Biochemist: Which surface does this minibinder cover? The target is a Neisseria protein-tyrosine-phosphatase: MKYEKILIVCTGNICRSPTAEYILKQLLPDLFIVSAGINVTPNRAAEPEAILSARKNGIDISSHIARQLTPQMCDFSDLILVMEESHIDDIALISPQSRSKTMLLGQWITPLFIQDPYKKSQDTFDQIYRQIEHACKAWAEKLK

The starting binder has 64 residues: NSSHREERKAIVQAGLDEMKELLKQGKVDDGYQVLKKLLKEAETAEERDVIKTRAADLVEEYTQ

Structural biologist: Its helices cover a hydrophobic patch formed by target Phe32, Val34, Met73 and Phe76, bordered by the charged Glu4, Lys5 and Arg67. All structures and binding effects here come from computation rather than measurement.

Biochemist: Does the mutant with methionine in place of Lys52 and lysine in place of Tyr62 lose affinity?

Structural biologist: No, it gains predicted affinity. In helix 3, Lys52 only grazes target Pro29 and Phe32, whereas methionine rests against target Lys25 and Phe32. Position 62 gives up its contact with target Gln72. Removing a positive charge near a target lysine may help, but neither edit is tested alone. Both enter the parent, our best design so far.

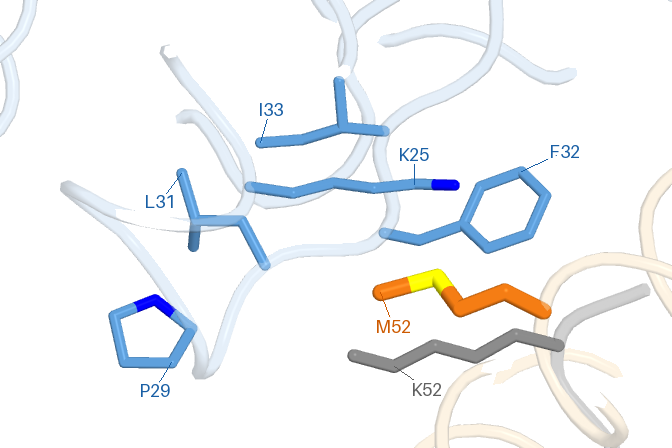
Methionine (orange) in place of Lys52 (gray), with target residues including Lys25 and Phe32 in blue. The close-ups each come from a single predicted structure, whose polar contacts are dashed; the discussion ignores those that don't recur across predictions.

Biochemist: Before I order tryptophan in place of Leu23, does it hurt binding?

Structural biologist: Yes, predicted binding suffers. Leu23, in helix 1, only brushes target Phe76. Tryptophan settles against that ring, but binder Tyr32 loses its own contact there, which may be a poor trade. The parent stays.

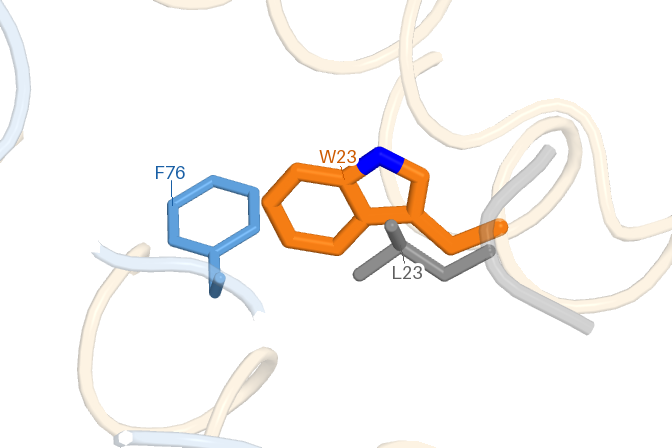
Tryptophan in place of Leu23, beside target Phe76.

Biochemist: Does leucine in place of Ala56 impair binding?

Structural biologist: No, it improves modelled binding. From helix 3, alanine reaches only target Val34, while leucine also reaches Arg67 and Met73. Some neighboring contacts rearrange, but the larger hydrophobic side chain probably fills this space better. Leu56 is carried forward.

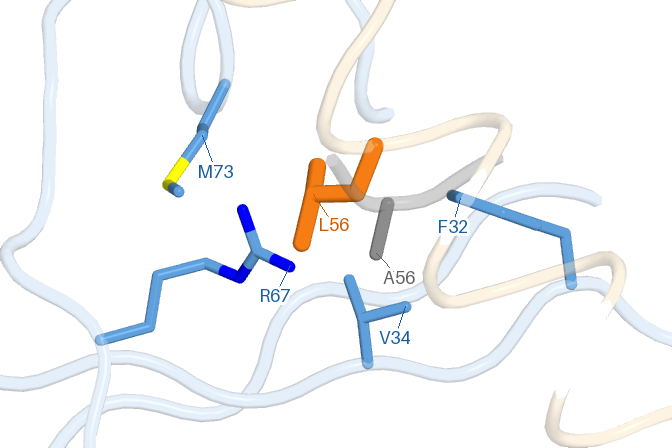
Leucine in place of Ala56, among target Phe32, Val34, Arg67 and Met73.

Biochemist: Is the mutant with glutamine in place of Tyr32 predicted to be the better binder?

Structural biologist: No, it is predicted to be far worse. This helix 2 tyrosine lies against target Glu4, Lys5 and Phe76, and hydrogen-bonds to Glu4. Glutamine hydrogen-bonds to both charged residues but keeps only the packing against Lys5. Those bonds apparently cannot replace the ring, so tyrosine stays.

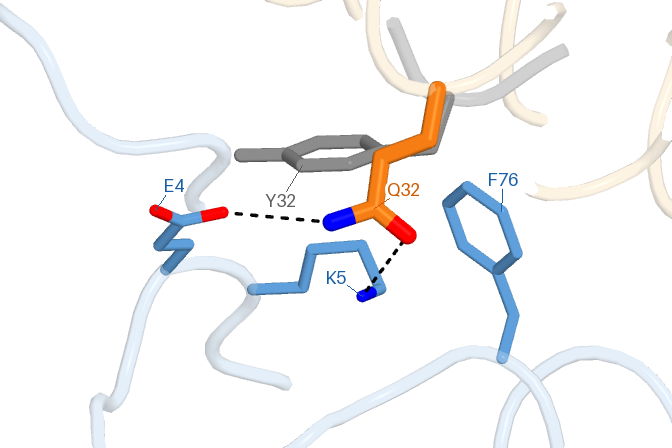
Glutamine in place of Tyr32, with target Glu4, Lys5 and Phe76.

Biochemist: Tell me what asparagine in place of Lys36, with methionine in place of Asp49, does to affinity.

Structural biologist: The pair lowers predicted affinity sharply. Two salt bridges disappear, from Lys36 in helix 2 to target Glu4 and from Asp49 in helix 3 to target Lys25. Methionine instead meets target Asp30, Leu31 and Phe32, and the binder shifts. The charge pairs may help position the helices. Neither edit is kept.

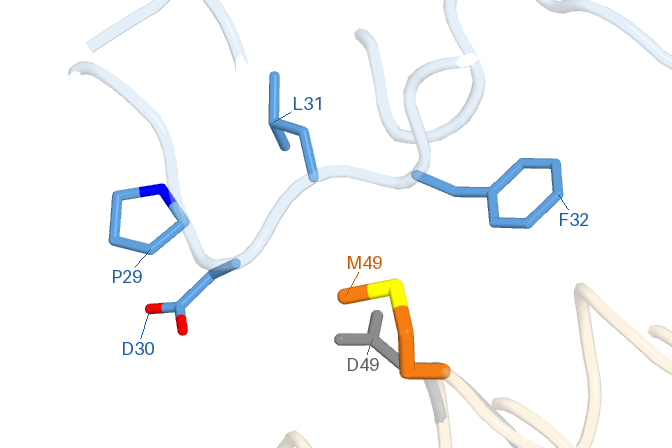
Methionine in place of Asp49 near target Asp30, Leu31 and Phe32, with the old binder laid onto the new pose.

Biochemist: Compare aspartate in place of Tyr32 with the parent: which binds more tightly?

Structural biologist: The parent, by a wide predicted margin, so it stays. Aspartate forms a salt bridge with target Lys5 but gives up tyrosine's contacts with Glu4 and Phe76. Binder Val28 also leaves target Phe76. Again, a polar interaction seems a poor substitute for aromatic packing.

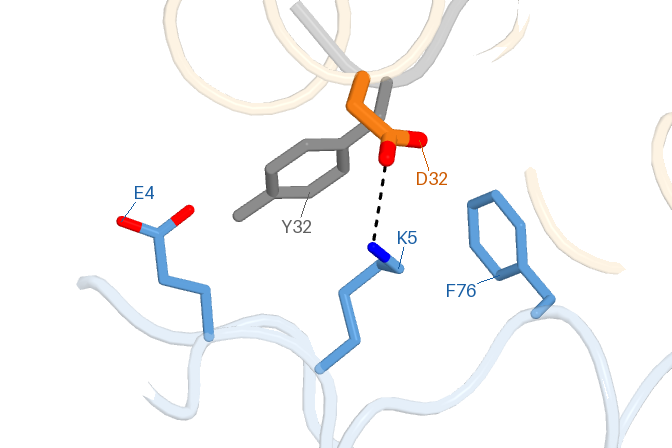
Aspartate in place of Tyr32, with target Glu4, Lys5 and Phe76.

Biochemist: Is affinity lost with glycine in place of Val28, glutamate in place of Gln33 and threonine in place of Met52?

Structural biologist: Yes, computed affinity falls. Glycine loses valine's contact with target Phe76 and may loosen helix 2, while position 33 has no lasting contact either way. Threonine hydrogen-bonds to target Lys25 and still meets Phe32, but loses methionine's reach to Ile33. The effects can't be separated, and all three edits are dropped.

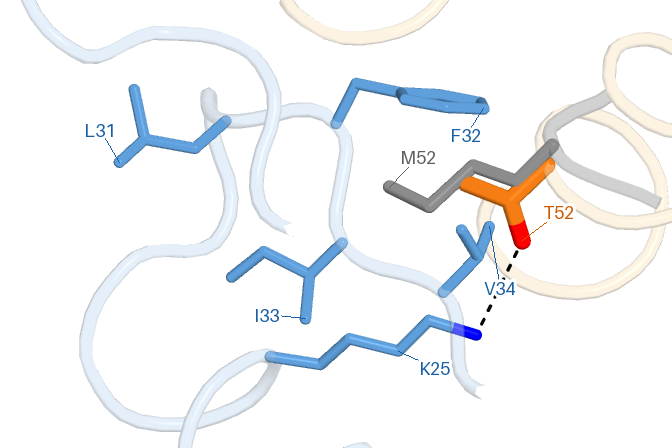
Threonine in place of Met52, near target Lys25, Phe32 and Ile33.

Biochemist: Before aspartate in place of Met52 goes on the order sheet, does it hurt binding?

Structural biologist: No, it is actually predicted to help. Methionine's packing against target Lys25, Phe32 and Ile33 gives way to a salt bridge with Lys25 and contact with Val34. Binder Arg48 also gains hydrogen bonds to the target backbone at Pro29 and Leu31. Together these gains seem to outweigh the like charge of nearby target Glu21. Asp52 joins the parent.

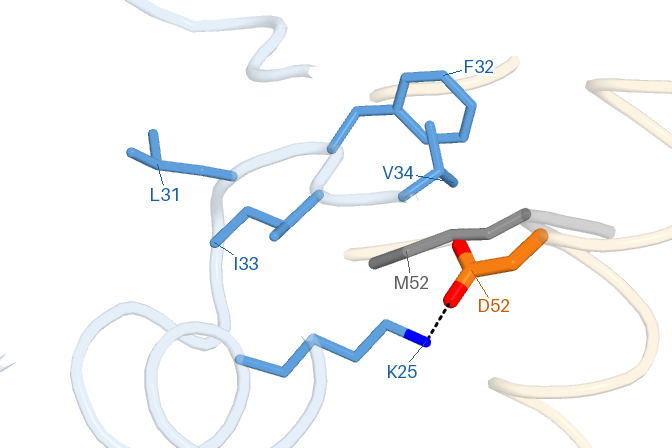
Aspartate in place of Met52, near target Lys25, Phe32 and Val34.

Biochemist: Does glutamate in place of Val50 impair binding?

Structural biologist: No, modelled binding is left intact. Neither side chain engages the target steadily from this spot in helix 3, and the parent keeps valine.

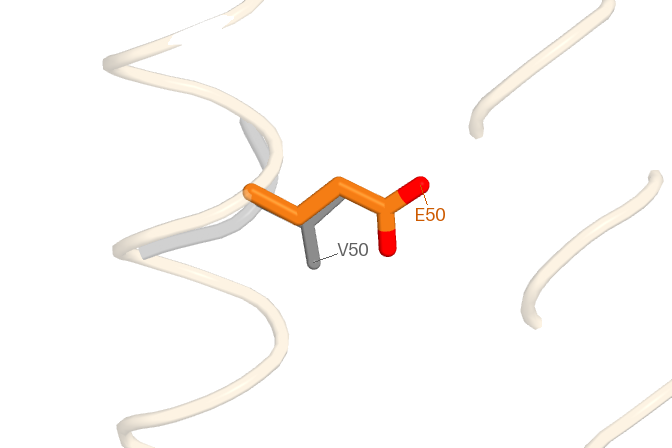
Glutamate in place of Val50, with no target residue close enough to draw.

Biochemist: Is the mutant with glutamate in place of binder Asp30 the better binder?

Structural biologist: No, it is predicted to be comparable. The edit preserves the charge at a helix 2 position with no lasting target contact before or after. It isn't kept.

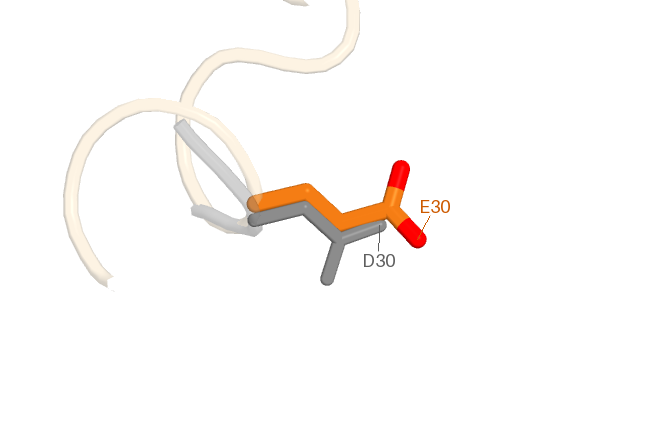
Glutamate in place of binder Asp30, with no target residue within drawing range.

Biochemist: What does lysine in place of Ser2 do to affinity?

Structural biologist: It leaves expected affinity about the same. Neither residue holds onto the target from the start of helix 1, so serine remains.

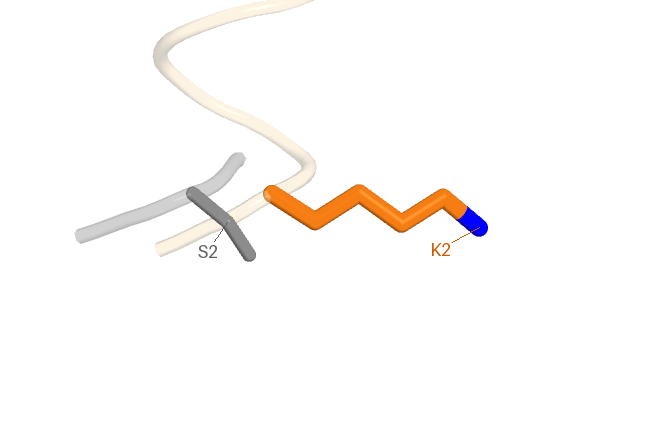
Lysine in place of Ser2, with no target residue near enough to show.

Biochemist: Take glutamine in place of Leu39, tyrosine in place of Asp52 and tryptophan in place of Asp57. Does that mutant or the parent bind more tightly?

Structural biologist: The parent is predicted to bind far more tightly, and it stays. In helix 2, glutamine loses leucine's contact with target Phe32. In helix 3, tryptophan forfeits the salt bridge to target Arg67, and tyrosine trades the one to target Lys25 for hydrogen bonds to that lysine and the Ile33 backbone. Any of these losses could contribute.

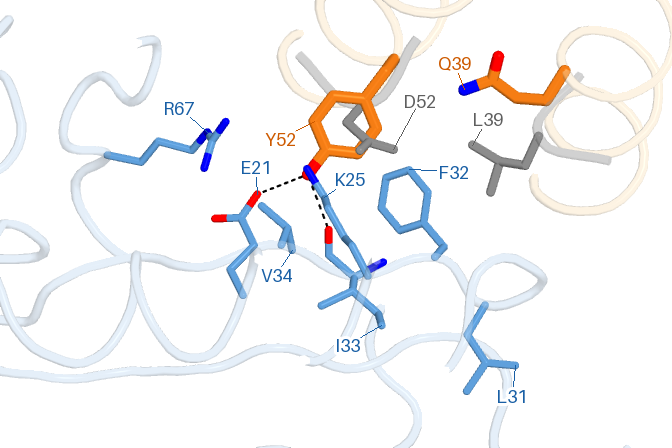
Tyrosine in place of Asp52 and glutamine in place of Leu39, with target residues including Lys25, Phe32 and Ile33.

Biochemist: Does the mutant with arginine in place of Glu7, glutamate in place of Ala10 and tyrosine in place of Lys62 lose affinity?

Structural biologist: No, its computed affinity rises. Positions 7 and 10, in helix 1, make no persistent target contact before or after. Lys62 only skims target Gln72, and the restored tyrosine has no stable partner. The contacts don't explain this gain, but all three edits go forward.

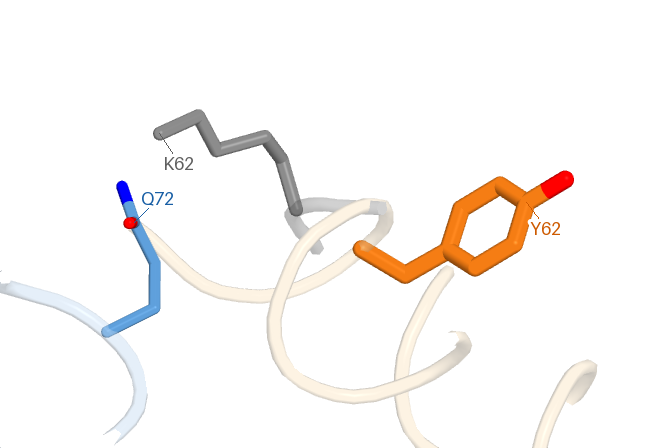
Tyrosine in place of Lys62, with target Gln72.

Biochemist: Before I order phenylalanine in place of Tyr32 with asparagine in place of Thr53, do they hurt binding?

Structural biologist: No, the predicted effect is essentially neutral. Phenylalanine loses the hydrogen bond to target Glu4 but still lies against Glu4, Lys5 and Phe76. In helix 3, asparagine keeps threonine's backbone hydrogen bond to target Arg67 and also bonds through its side chain. The ring appears to matter more than the hydroxyl, although asparagine could be compensating. The parent is unchanged.

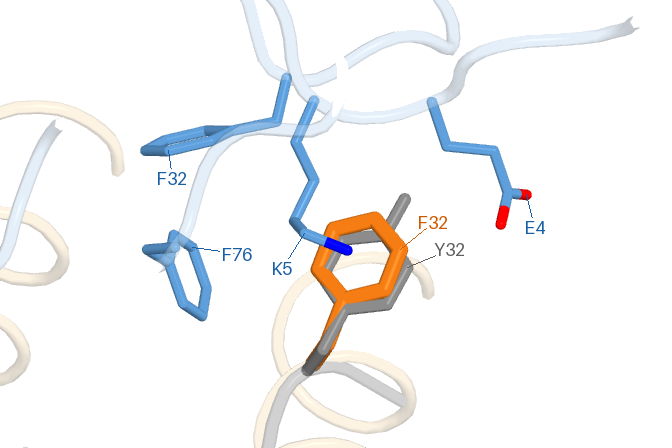
Phenylalanine in place of binder Tyr32, with target Glu4, Lys5, Phe32 and Phe76.

Biochemist: Do lysine in place of Ser2, serine in place of Asp52 and isoleucine in place of Leu56 impair binding?

Structural biologist: No, predicted binding holds. Isoleucine covers target Phe32, Val34, Arg67 and Met73 as leucine does, and position 2 stays out of contact. Serine loses the salt bridge to target Lys25 but also escapes the like charge of Glu21, so those effects may cancel. None is adopted.

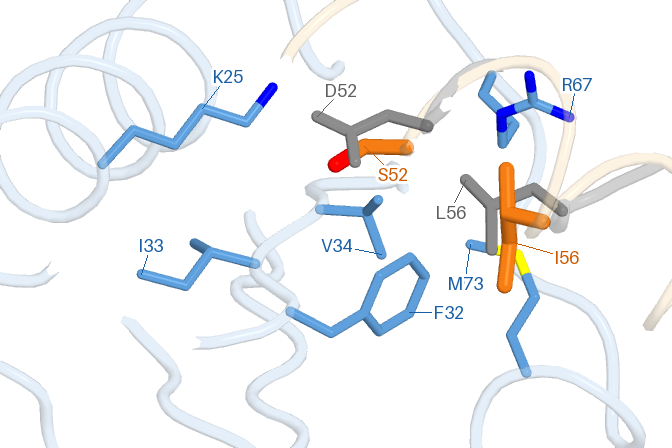
Isoleucine in place of Leu56 and serine in place of Asp52, near target Lys25, Phe32, Val34, Arg67 and Met73.

Biochemist: Is the mutant with asparagine in place of Leu35 and lysine in place of Arg48 the better binder?

Structural biologist: No, it is predicted to be much worse. Leu35, in helix 2, spans target Phe32 and Phe76, while the polar asparagine meets only Phe32. In helix 3, lysine loses arginine's hydrogen bonds to the target backbone and hardly reaches Pro29. Either loss could be responsible, and the parent stands.

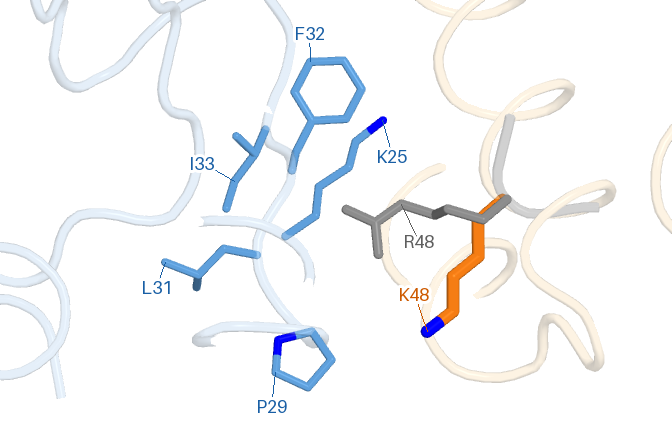
Lysine in place of Arg48, near target Lys25, Pro29 and Leu31.

Biochemist: Which design is best overall?

Structural biologist: The one carrying Arg7, Glu10, Asp52 and Leu56, with its original Tyr62 restored. It is predicted to bind far better than the start, with a confidently modelled interface: NSSHRERRKEIVQAGLDEMKELLKQGKVDDGYQVLKKLLKEAETAEERDVIDTRALDLVEEYTQ

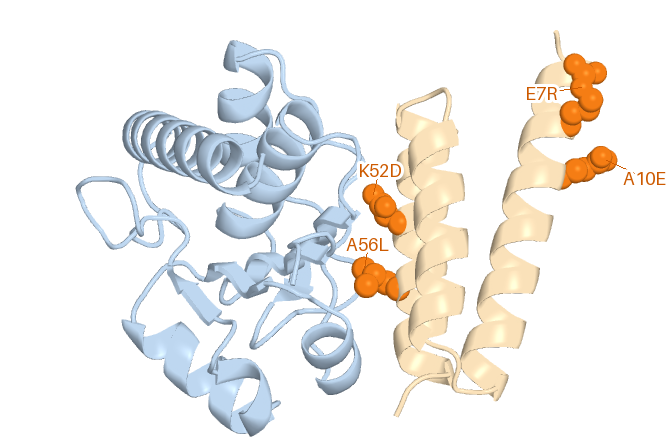
The final complex, with the target pale blue, the binder pale orange and side chains that differ from the start as orange spheres.

Biochemist: So what does this target want from a binder?

Structural biologist: The predictions favor an aromatic ring at binder position 32, against target Glu4, Lys5 and Phe76, and a branched hydrophobic residue such as leucine at 56, over target Val34 and Met73. At 52 they prefer aspartate to methionine beside target Lys25, though serine is tolerated alongside other edits.

Less directly, combined edits favor keeping binder Val28, Leu35 and Leu39 over the target's two phenylalanines, and binder Arg48 on the target's loop backbone. The same goes for binder Lys36, Asp49 and Asp57, paired with target Glu4, Lys25 and Arg67 respectively. The predictions argue against tryptophan at 23, against trading the ring at 32 for a smaller polar side chain, and against removing several charge pairs at once.